Q: The site on this target includes a cysteine sitting in a loop. What protein does it belong to, and what are the starting sequences?

A: It belongs to a SUF system NifU family Fe-S cluster assembly protein from Bacteria candidate phyla, possibly shown here as a single domain.

Target: MNSIYQEIILEHYKNPHNFGTIKDPTKKTSAANPLCGDEIEIAILFKKNKVEEIKFKGRGCAISQASASILTDFVLGKVKDDLKKLDKDFMIKLLGIELGPNRIKCALLSLEALHKLIV

Starting minibinder, 64 residues: GPRSREEVTRFIRRLVREALRRFESLDEAFIYVLLRLEDNGLAGRRFLEIFAETWRRVVERVSQ

This is the structural model for those sequences.
């Protein structure tokens, strides 16, 4: 593999970062893709308006799982208000690989769950 | 039954060749193989390591 992004995706699928639960989270949300049964839950702990801890769990294809792992790594330590700026184009750029149209939904599931946290 | 490293590698090489015929994008081909491994119950760390190594070899050969 000559693409660093392919290697990053594979590593996050093999050894997901931030997989698990938070005992007393500030907020917890979920998103599901009813067409394939994928489901991602994100729990987040905010302190001083920053992401102090973030965890995800769920079931889904390799792309949805790796995307959640990569996204949660990115948002750790970020300011809460900056999370509002994360969109589809950001997520695609963060993954850094070309996704076919059938895989974009998988890649965006964790972002959808994160958006629900921003109220 | 139990699958040897050689059998798994041969299977993965077939998937990679199929993916490269089907997709012009190396990224789409990579995703295709990864998802086919998952569907076949070959998404354990051992199998993914074999996939990573096989993929590197094939891509390096095509790129040269």
């Amino acid at each position: 593999m000559n693409s660093i992004y392919q290697e990053i995706i594979l590593e996050h699928y093999k050894n997901p970062h931030n997989f698990g639960t938070i005992k007393d989270p500030t907020k917890k949300t979920s998103a599901a893709n009813p067409l394939c049964g994928d489901e991602i839950e994100i729990a987040i702990l905010f302190k001083k308006n920053k992401v102090e801890e973030i965890k995800f769990k769920g079931r889904g294809c390799a792309i949805s799982q790796a995307s959640a792992s990569i996204l949660t790594d990115f948002v750790l330590g970020k300011v809460k208000d900056d999370l509002k700026k994360l969109d589809k184009d950001f997520m695609i750029k963060l993954l850094g690989i070309e996704l076919g149209p059938n895989r974009i939904k998988c890649a965006l599931l964790s972002l959808e769950a994160l958006h629900k946290l921003i109220v | 039954g139990p699958r040897s490293r050689e059998e798994v590698t041969r299977f993965i090489r077939r998937l990679v060749r199929e993916a490269l015929r089907r997709f012009e994008s190396l990224d789409e081909a990579f995703i295709y193989v990864l998802l086919r491994l998952e569907d076949n119950g070959l998404a354990g760390r051992r199998f993914l390591e074999i996939f990573a190594e096989t993929w590197r070899r094939v891509v390096e050969r095509v790129s040269q």

None of the binders has been made or assayed, so every structure and binding effect here is a prediction.

Q: How does the binder sit at the start?

A: Its helix 2 runs past the target's Glu98, Ile63, Arg103 and that cysteine, Cys61, while its helix 3 follows the target helix bearing Gln6, Leu10, Tyr13 and Lys14. Each round mutates the template, the best binder so far, and is judged against it.

Q: Round 1 changes Ala43 to Asn in a loop and Arg45 to Lys in helix 3. What happens?

A: The modelled interface improves, and both mutations enter the template. Ala43 only rests against target Tyr13, whereas Asn keeps that contact and adds a hydrogen bond, a plausible source of the gain. Lys45 preserves the arginine's hydrogen bond to target Asn15.

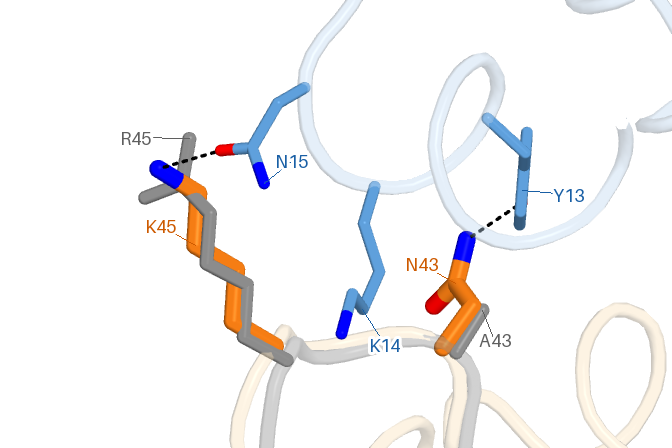
Ala43 to Asn and Arg45 to Lys near Tyr13, Lys14 and Asn15, with old side chains gray, new ones orange and target residues blue. Here and below, any dashes link polar atoms that lie close in one sampled model; the discussion ignores those that don't recur across predictions.

Q: What about Asp27 to Asn in helix 2, with Phe51 to Trp in helix 3?

A: This is a far poorer predicted binder, with no reliable placement on the target. Asp27 hydrogen-bonds to target Gln6 and the Glu98 backbone, and Phe51 lies against target Leu10. Losing the charge may weaken those bonds, or the larger ring may not fit.

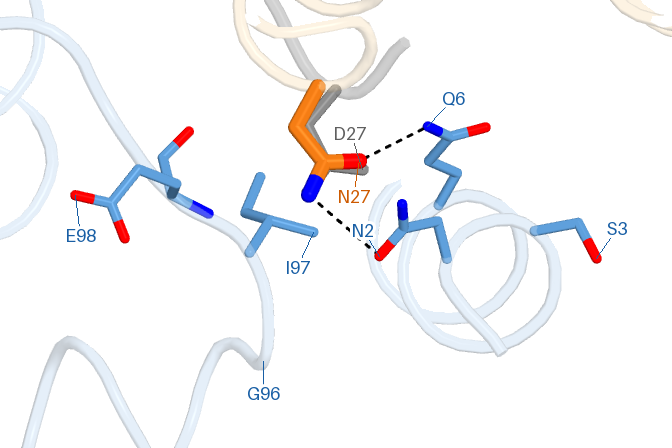
Asp27 to Asn beside target Gln6, Ile97 and Glu98.

Q: Round 3 stays in helix 2, with Asp27 to Glu and Glu38 to Lys. How does it fare?

A: The modelled interface deteriorates sharply, leaving the binder's position uncertain. Glu38 accepts hydrogen bonds from target Tyr13 and the Ala62 backbone, a job lysine cannot do. Glu27 keeps its charge but may overreach its partners.

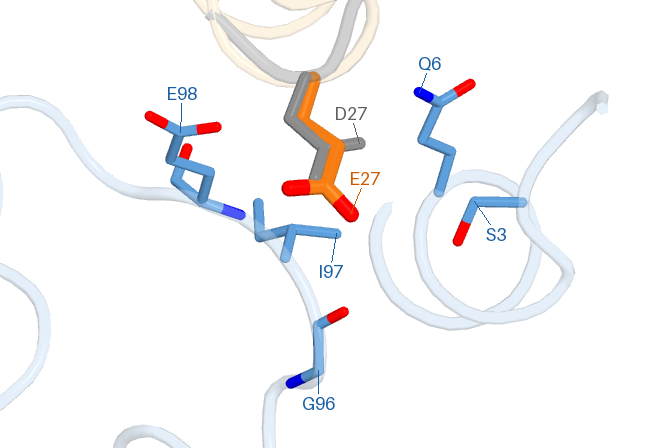
Asp27 to Glu near target Gln6, Ile97 and Glu98.

Q: And Ile31 to Asp with Leu34 to Ile, midway along that helix?

A: The pair is predicted to be very harmful. Ile31 covers target Ile63 and Ile97, while Asp touches target Leu99 instead and forms a salt bridge with Arg103. Residue 34 leaves target Tyr13 and Ala62 for Leu10, and other contacts rearrange. The salt bridge apparently cannot repay the disturbed hydrophobic packing.

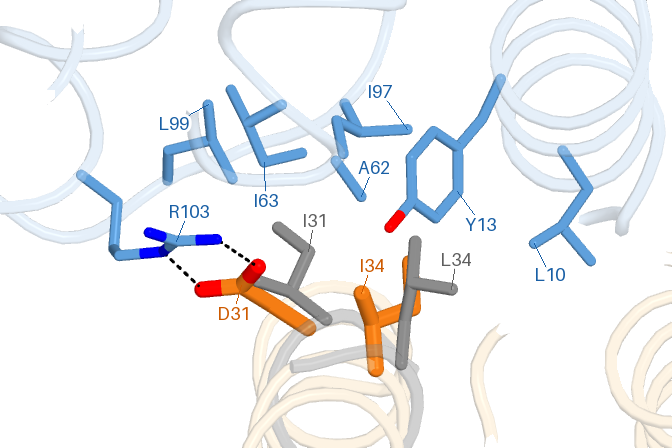
Ile31 to Asp and Leu34 to Ile among target Leu10, Tyr13, Ile63, Ile97 and Arg103.

Q: What follows from Asp27 to Ala, plus Ala52 to Asp in helix 3?

A: A much poorer predicted binder results, without a trustworthy docking. Alanine cannot make the side-chain hydrogen bonds of Asp27. Ala52 only grazes target Leu10, but a charge beside that leucine could also be costly.

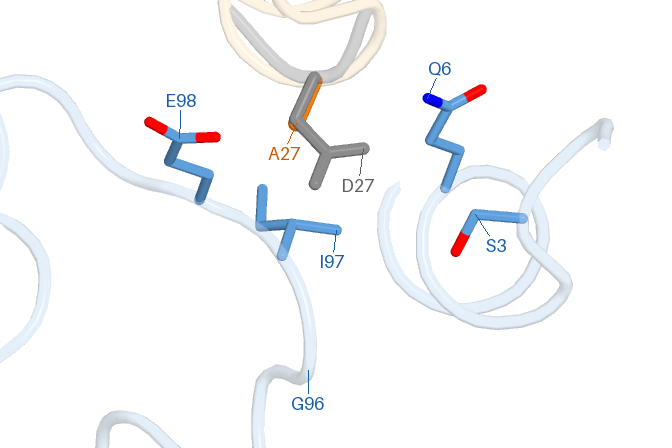
Asp27 to Ala beside target Gln6, Ile97 and Glu98.

Q: Round 6 takes Glu28 to Met in helix 2, and Phe51 to Leu. What is the result?

A: The modelled interface deteriorates badly, and no dependable complex emerges. Glu28 sits close to the like-charged target Glu98, so removing its charge looks reasonable. Suspicion falls more on losing the aromatic ring against target Leu10, though the mutations are not separated.

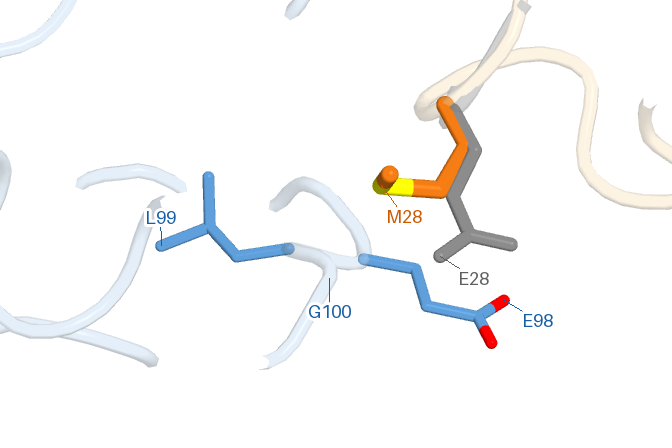
Glu28 to Met near target Glu98, Leu99 and Gly100.

Q: What of Arg56 to Gln and Val59 to Ile, further along helix 3?

A: They are predicted to be harmless but bring no clear gain, so the template stands. Residue 56 trades a salt bridge with target Glu7 for contact with Asn2, and Ile59 touches target Met1 as valine does. This edge of the interface seems tolerant.

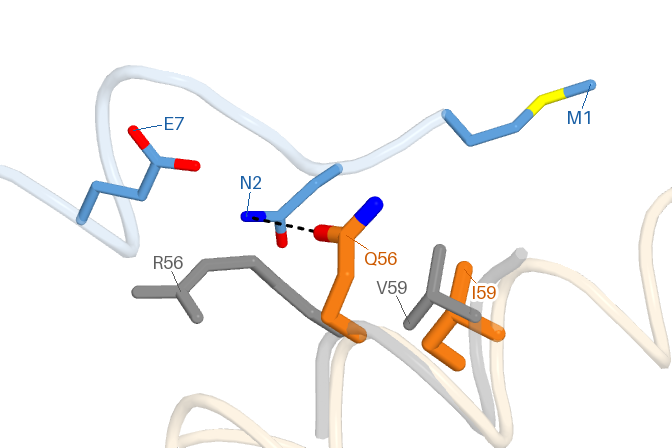
Arg56 to Gln and Val59 to Ile beside target Met1, Asn2 and Glu7.

Q: How do Glu28 to Lys and Ala52 to Gly turn out?

A: They give a better predicted binder, which becomes the template. Where Glu28 faces target Glu98 with the same charge, Lys lies against it and forms a salt bridge. Turning repulsion into attraction is the likely benefit, since Gly52, like alanine, hardly reaches target Leu10.

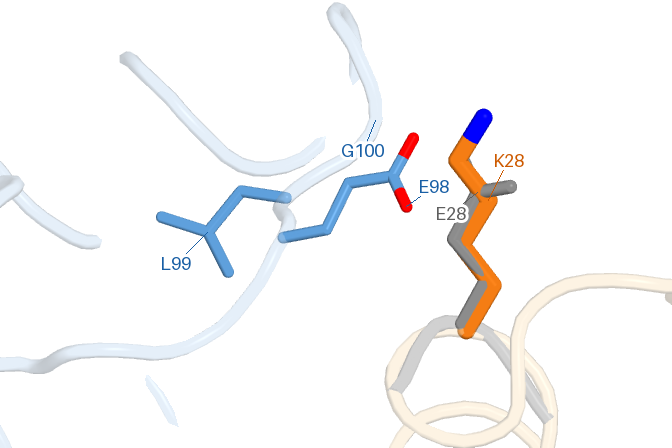
Glu28 to Lys near target Glu98, Leu99 and Gly100.

Q: Round 9 brings Ile31 to Leu and Leu35 to Asp, a helical turn apart. What do they do?

A: Together they are predicted to be harmful. Leu31 keeps target Ile63 but exchanges Ile97 for Leu99, and Asp35 replaces packing on target Arg103 with a salt bridge. Meanwhile the binder's Ser25 and Lys28 lose their bonds to target Glu98, suggesting that a shift along the target loop outweighs the new attraction.

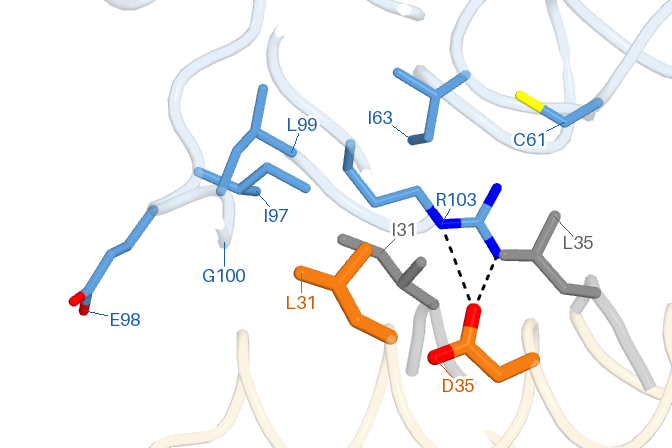
Ile31 to Leu and Leu35 to Asp among target Ile63, Ile97, Leu99 and Arg103.

Q: And Ile31 to Ala with Glu38 to Val?

A: The modelled interface deteriorates severely, with no convincing bound arrangement. Alanine is probably too small to cover target Ile63 and Ile97, and valine cannot hydrogen-bond to target Tyr13 or the Ala62 backbone. Either loss might be enough.

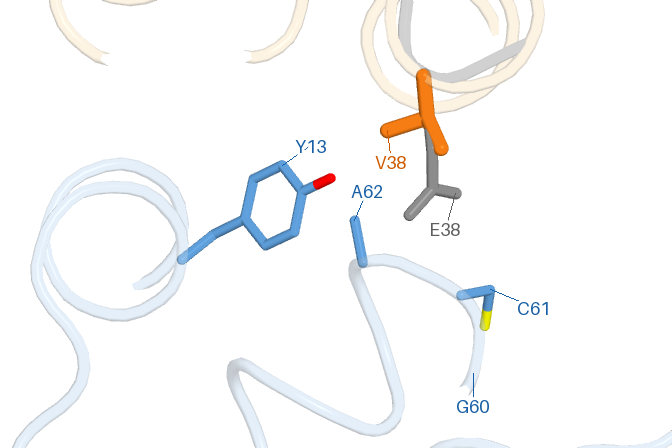
Glu38 to Val beside target Tyr13, Cys61 and Ala62.

Q: In helix 3, what comes of Lys45 to Pro and Leu48 to Phe?

A: The variant is a far poorer predicted binder and cannot be placed with confidence. Proline lacks the amine that Lys45 offers target Asn15, and it constrains the backbone. Leu48 nestles among target Leu10, Tyr13 and Lys14, where a rigid ring may be too bulky.

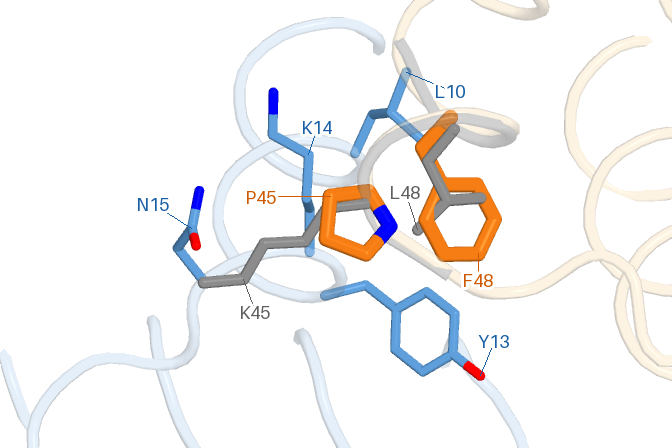
Lys45 to Pro and Leu48 to Phe near target Leu10, Tyr13, Lys14 and Asn15.

Q: Round 12 pairs Leu35 to Asp with Phe51 to Tyr. Where does that lead?

A: It leads to a poorer predicted binder. Asp35 again pairs with target Arg103, and Tyr51 keeps the contact with target Leu10. However, Lys28 parts from target Glu98 and Leu34 from target Tyr13, so the salt bridge may again come at the price of the wider fit.

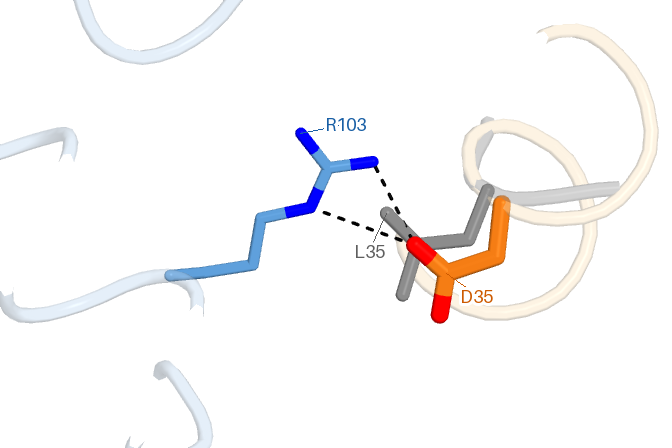
Leu35 to Asp beside target Arg103.

Q: What about Tyr32 to Trp in helix 2 and Glu49 to Asp in helix 3?

A: These are predicted to be helpful, and the template takes both. Glu49 merely leans on target Lys14, while the shorter Asp makes a salt bridge, perhaps because its charge is better placed. Residue 32 has no consistent target contact either way, so contacts cannot explain any share it has.

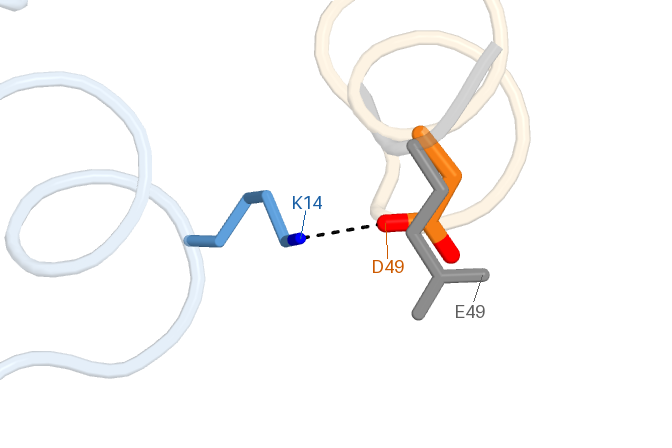
Glu49 to Asp beside target Lys14.

Q: Round 14 combines Leu26 to Glu, early in helix 2, with Ile31 to Leu. What is predicted?

A: The modelled interface deteriorates greatly, and the binding position becomes unclear. Leu26 only brushes target Met1 and Gln6, while Ile31 covers target Ile63 and Ile97. Since Leu31 still docks in round 9, Glu26 may add damage, possibly within the binder's own fold.

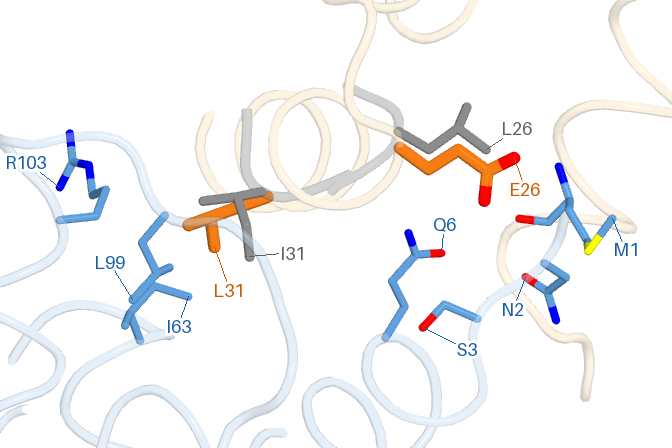
Leu26 to Glu and Ile31 to Leu near target Met1, Gln6, Ile63 and Leu99.

Q: And Leu35 to Asp with Asn40 to His, later in helix 2?

A: The combination is predicted to be harmful. Asp35 forms its salt bridge with target Arg103, which Ile31 now touches too, and neither Asn40 nor His40 engages the target steadily. With different partners giving the same outcome, Asp35 is the likely culprit: leucine against the arginine seems to serve better than an opposite charge.

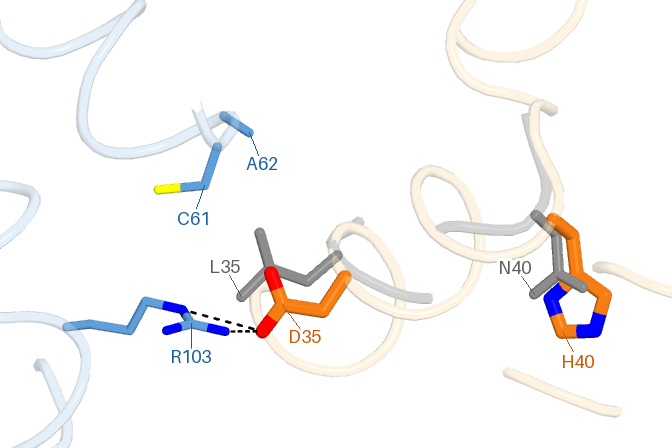
Leu35 to Asp and Asn40 to His near target Cys61, Ala62 and Arg103.

Q: How does the binder take Phe30 to Thr and Glu38 to Leu, both in helix 2?

A: It becomes a much poorer predicted binder, with no well-defined docking. Threonine offers less surface than Phe30 presents to target Gln6. Leucine might still touch target Cys61 and Ala62, but it cannot supply the hydrogen bonds of Glu38.

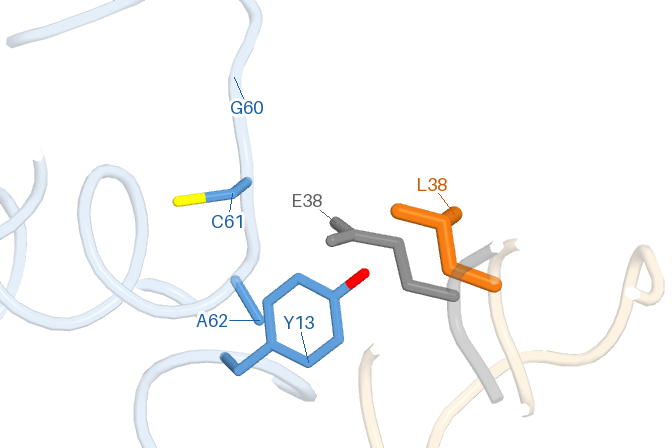
Glu38 to Leu beside target Tyr13, Cys61 and Ala62.

Q: What happens with Glu38 to Phe and Lys45 to Ser?

A: Predicted harm is large, and the complex is left unresolved. Phenylalanine brings bulk without an acceptor for target Tyr13 or the Ala62 backbone. Serine may be too short to reach target Asn15 as Lys45 does.

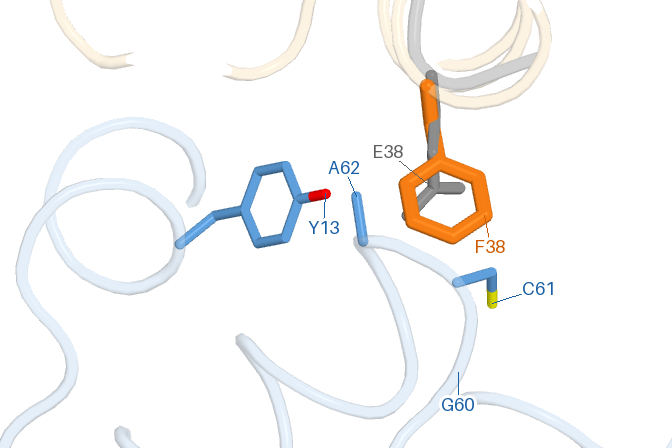
Glu38 to Phe beside target Tyr13, Cys61 and Ala62.

Q: Round 18 changes Phe30 to Asn and Leu48 to Asp. What is the effect?

A: The modelled interface deteriorates drastically, with no credible fit. Phe30 lies against target Gln6, and Leu48 against target Leu10, Tyr13 and Lys14. Small polar replacements probably strip away that packing, and Asp48 would put a charge next to the target's leucine.

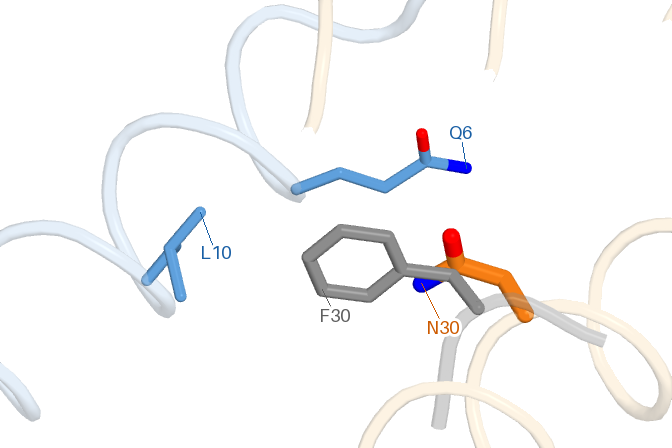
Phe30 to Asn near target Gln6 and Leu10.

Q: And Asp27 to Glu with Ile31 to Thr?

A: This is a far poorer predicted binder, its placement unreliable. The extra carbon could misalign the hydrogen bonds Asp27 makes to target Gln6 and the Glu98 backbone. Threonine keeps isoleucine's branching but is smaller and more polar, which seems ill suited to target Ile63 and Ile97.

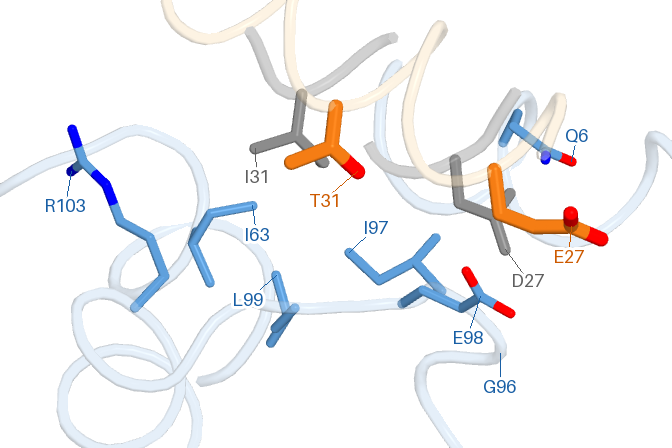
Asp27 to Glu and Ile31 to Thr among target Gln6, Ile63, Ile97 and Glu98.

Q: Which design is best overall?

A: The template from round 13 is a far better predicted binder than the start, with a confidently modelled interface. It carries Glu28 to Lys, Tyr32 to Trp, Ala43 to Asn, Arg45 to Lys, Glu49 to Asp and Ala52 to Gly.

Final sequence: GPRSREEVTRFIRRLVREALRRFESLDKAFIWVLLRLEDNGLNGKRFLDIFGETWRRVVERVSQ

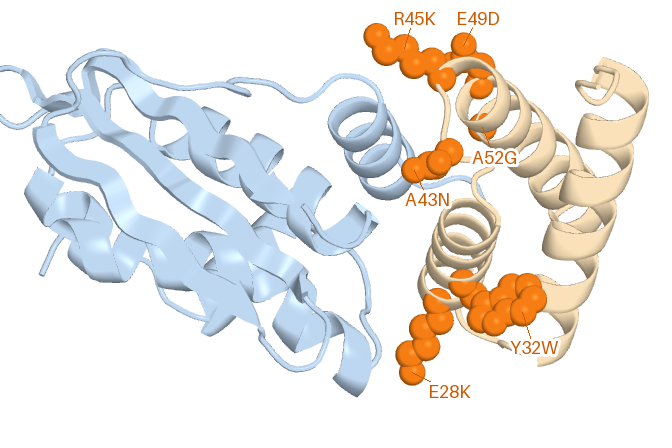
The final complex, with the target pale blue, the binder pale orange and side chains that differ from the start as orange spheres.

Q: What does this target want from a binder?

A: Mutations come in pairs, so single positions are judged by inference. The predictions favor a hydrophobic middle: binder Ile31 on target Ile63 and Ile97, Leu34 on target Tyr13 and Ala62, and Leu35 on target Arg103. Binder Leu48 and Phe51 cover target Leu10, and Phe30 meets target Gln6.

They also favor keeping the acids that make hydrogen bonds: binder Asp27 at target Gln6 and the Glu98 backbone, and Glu38 at target Tyr13 and the Ala62 backbone. Every variant replacing either fares far worse.

The predicted gains come with polar matches around that middle: binder Lys28 opposite target Glu98, Asp49 opposite target Lys14, and Asn43 at target Tyr13, with Lys45 reaching target Asn15. Binder positions 56 and 59 appear more forgiving.

What the predictions disfavor is a like charge facing target Glu98, smaller or polar side chains in the hydrophobic middle, and giving up binder Ile31 or Leu35 for a salt bridge with target Arg103.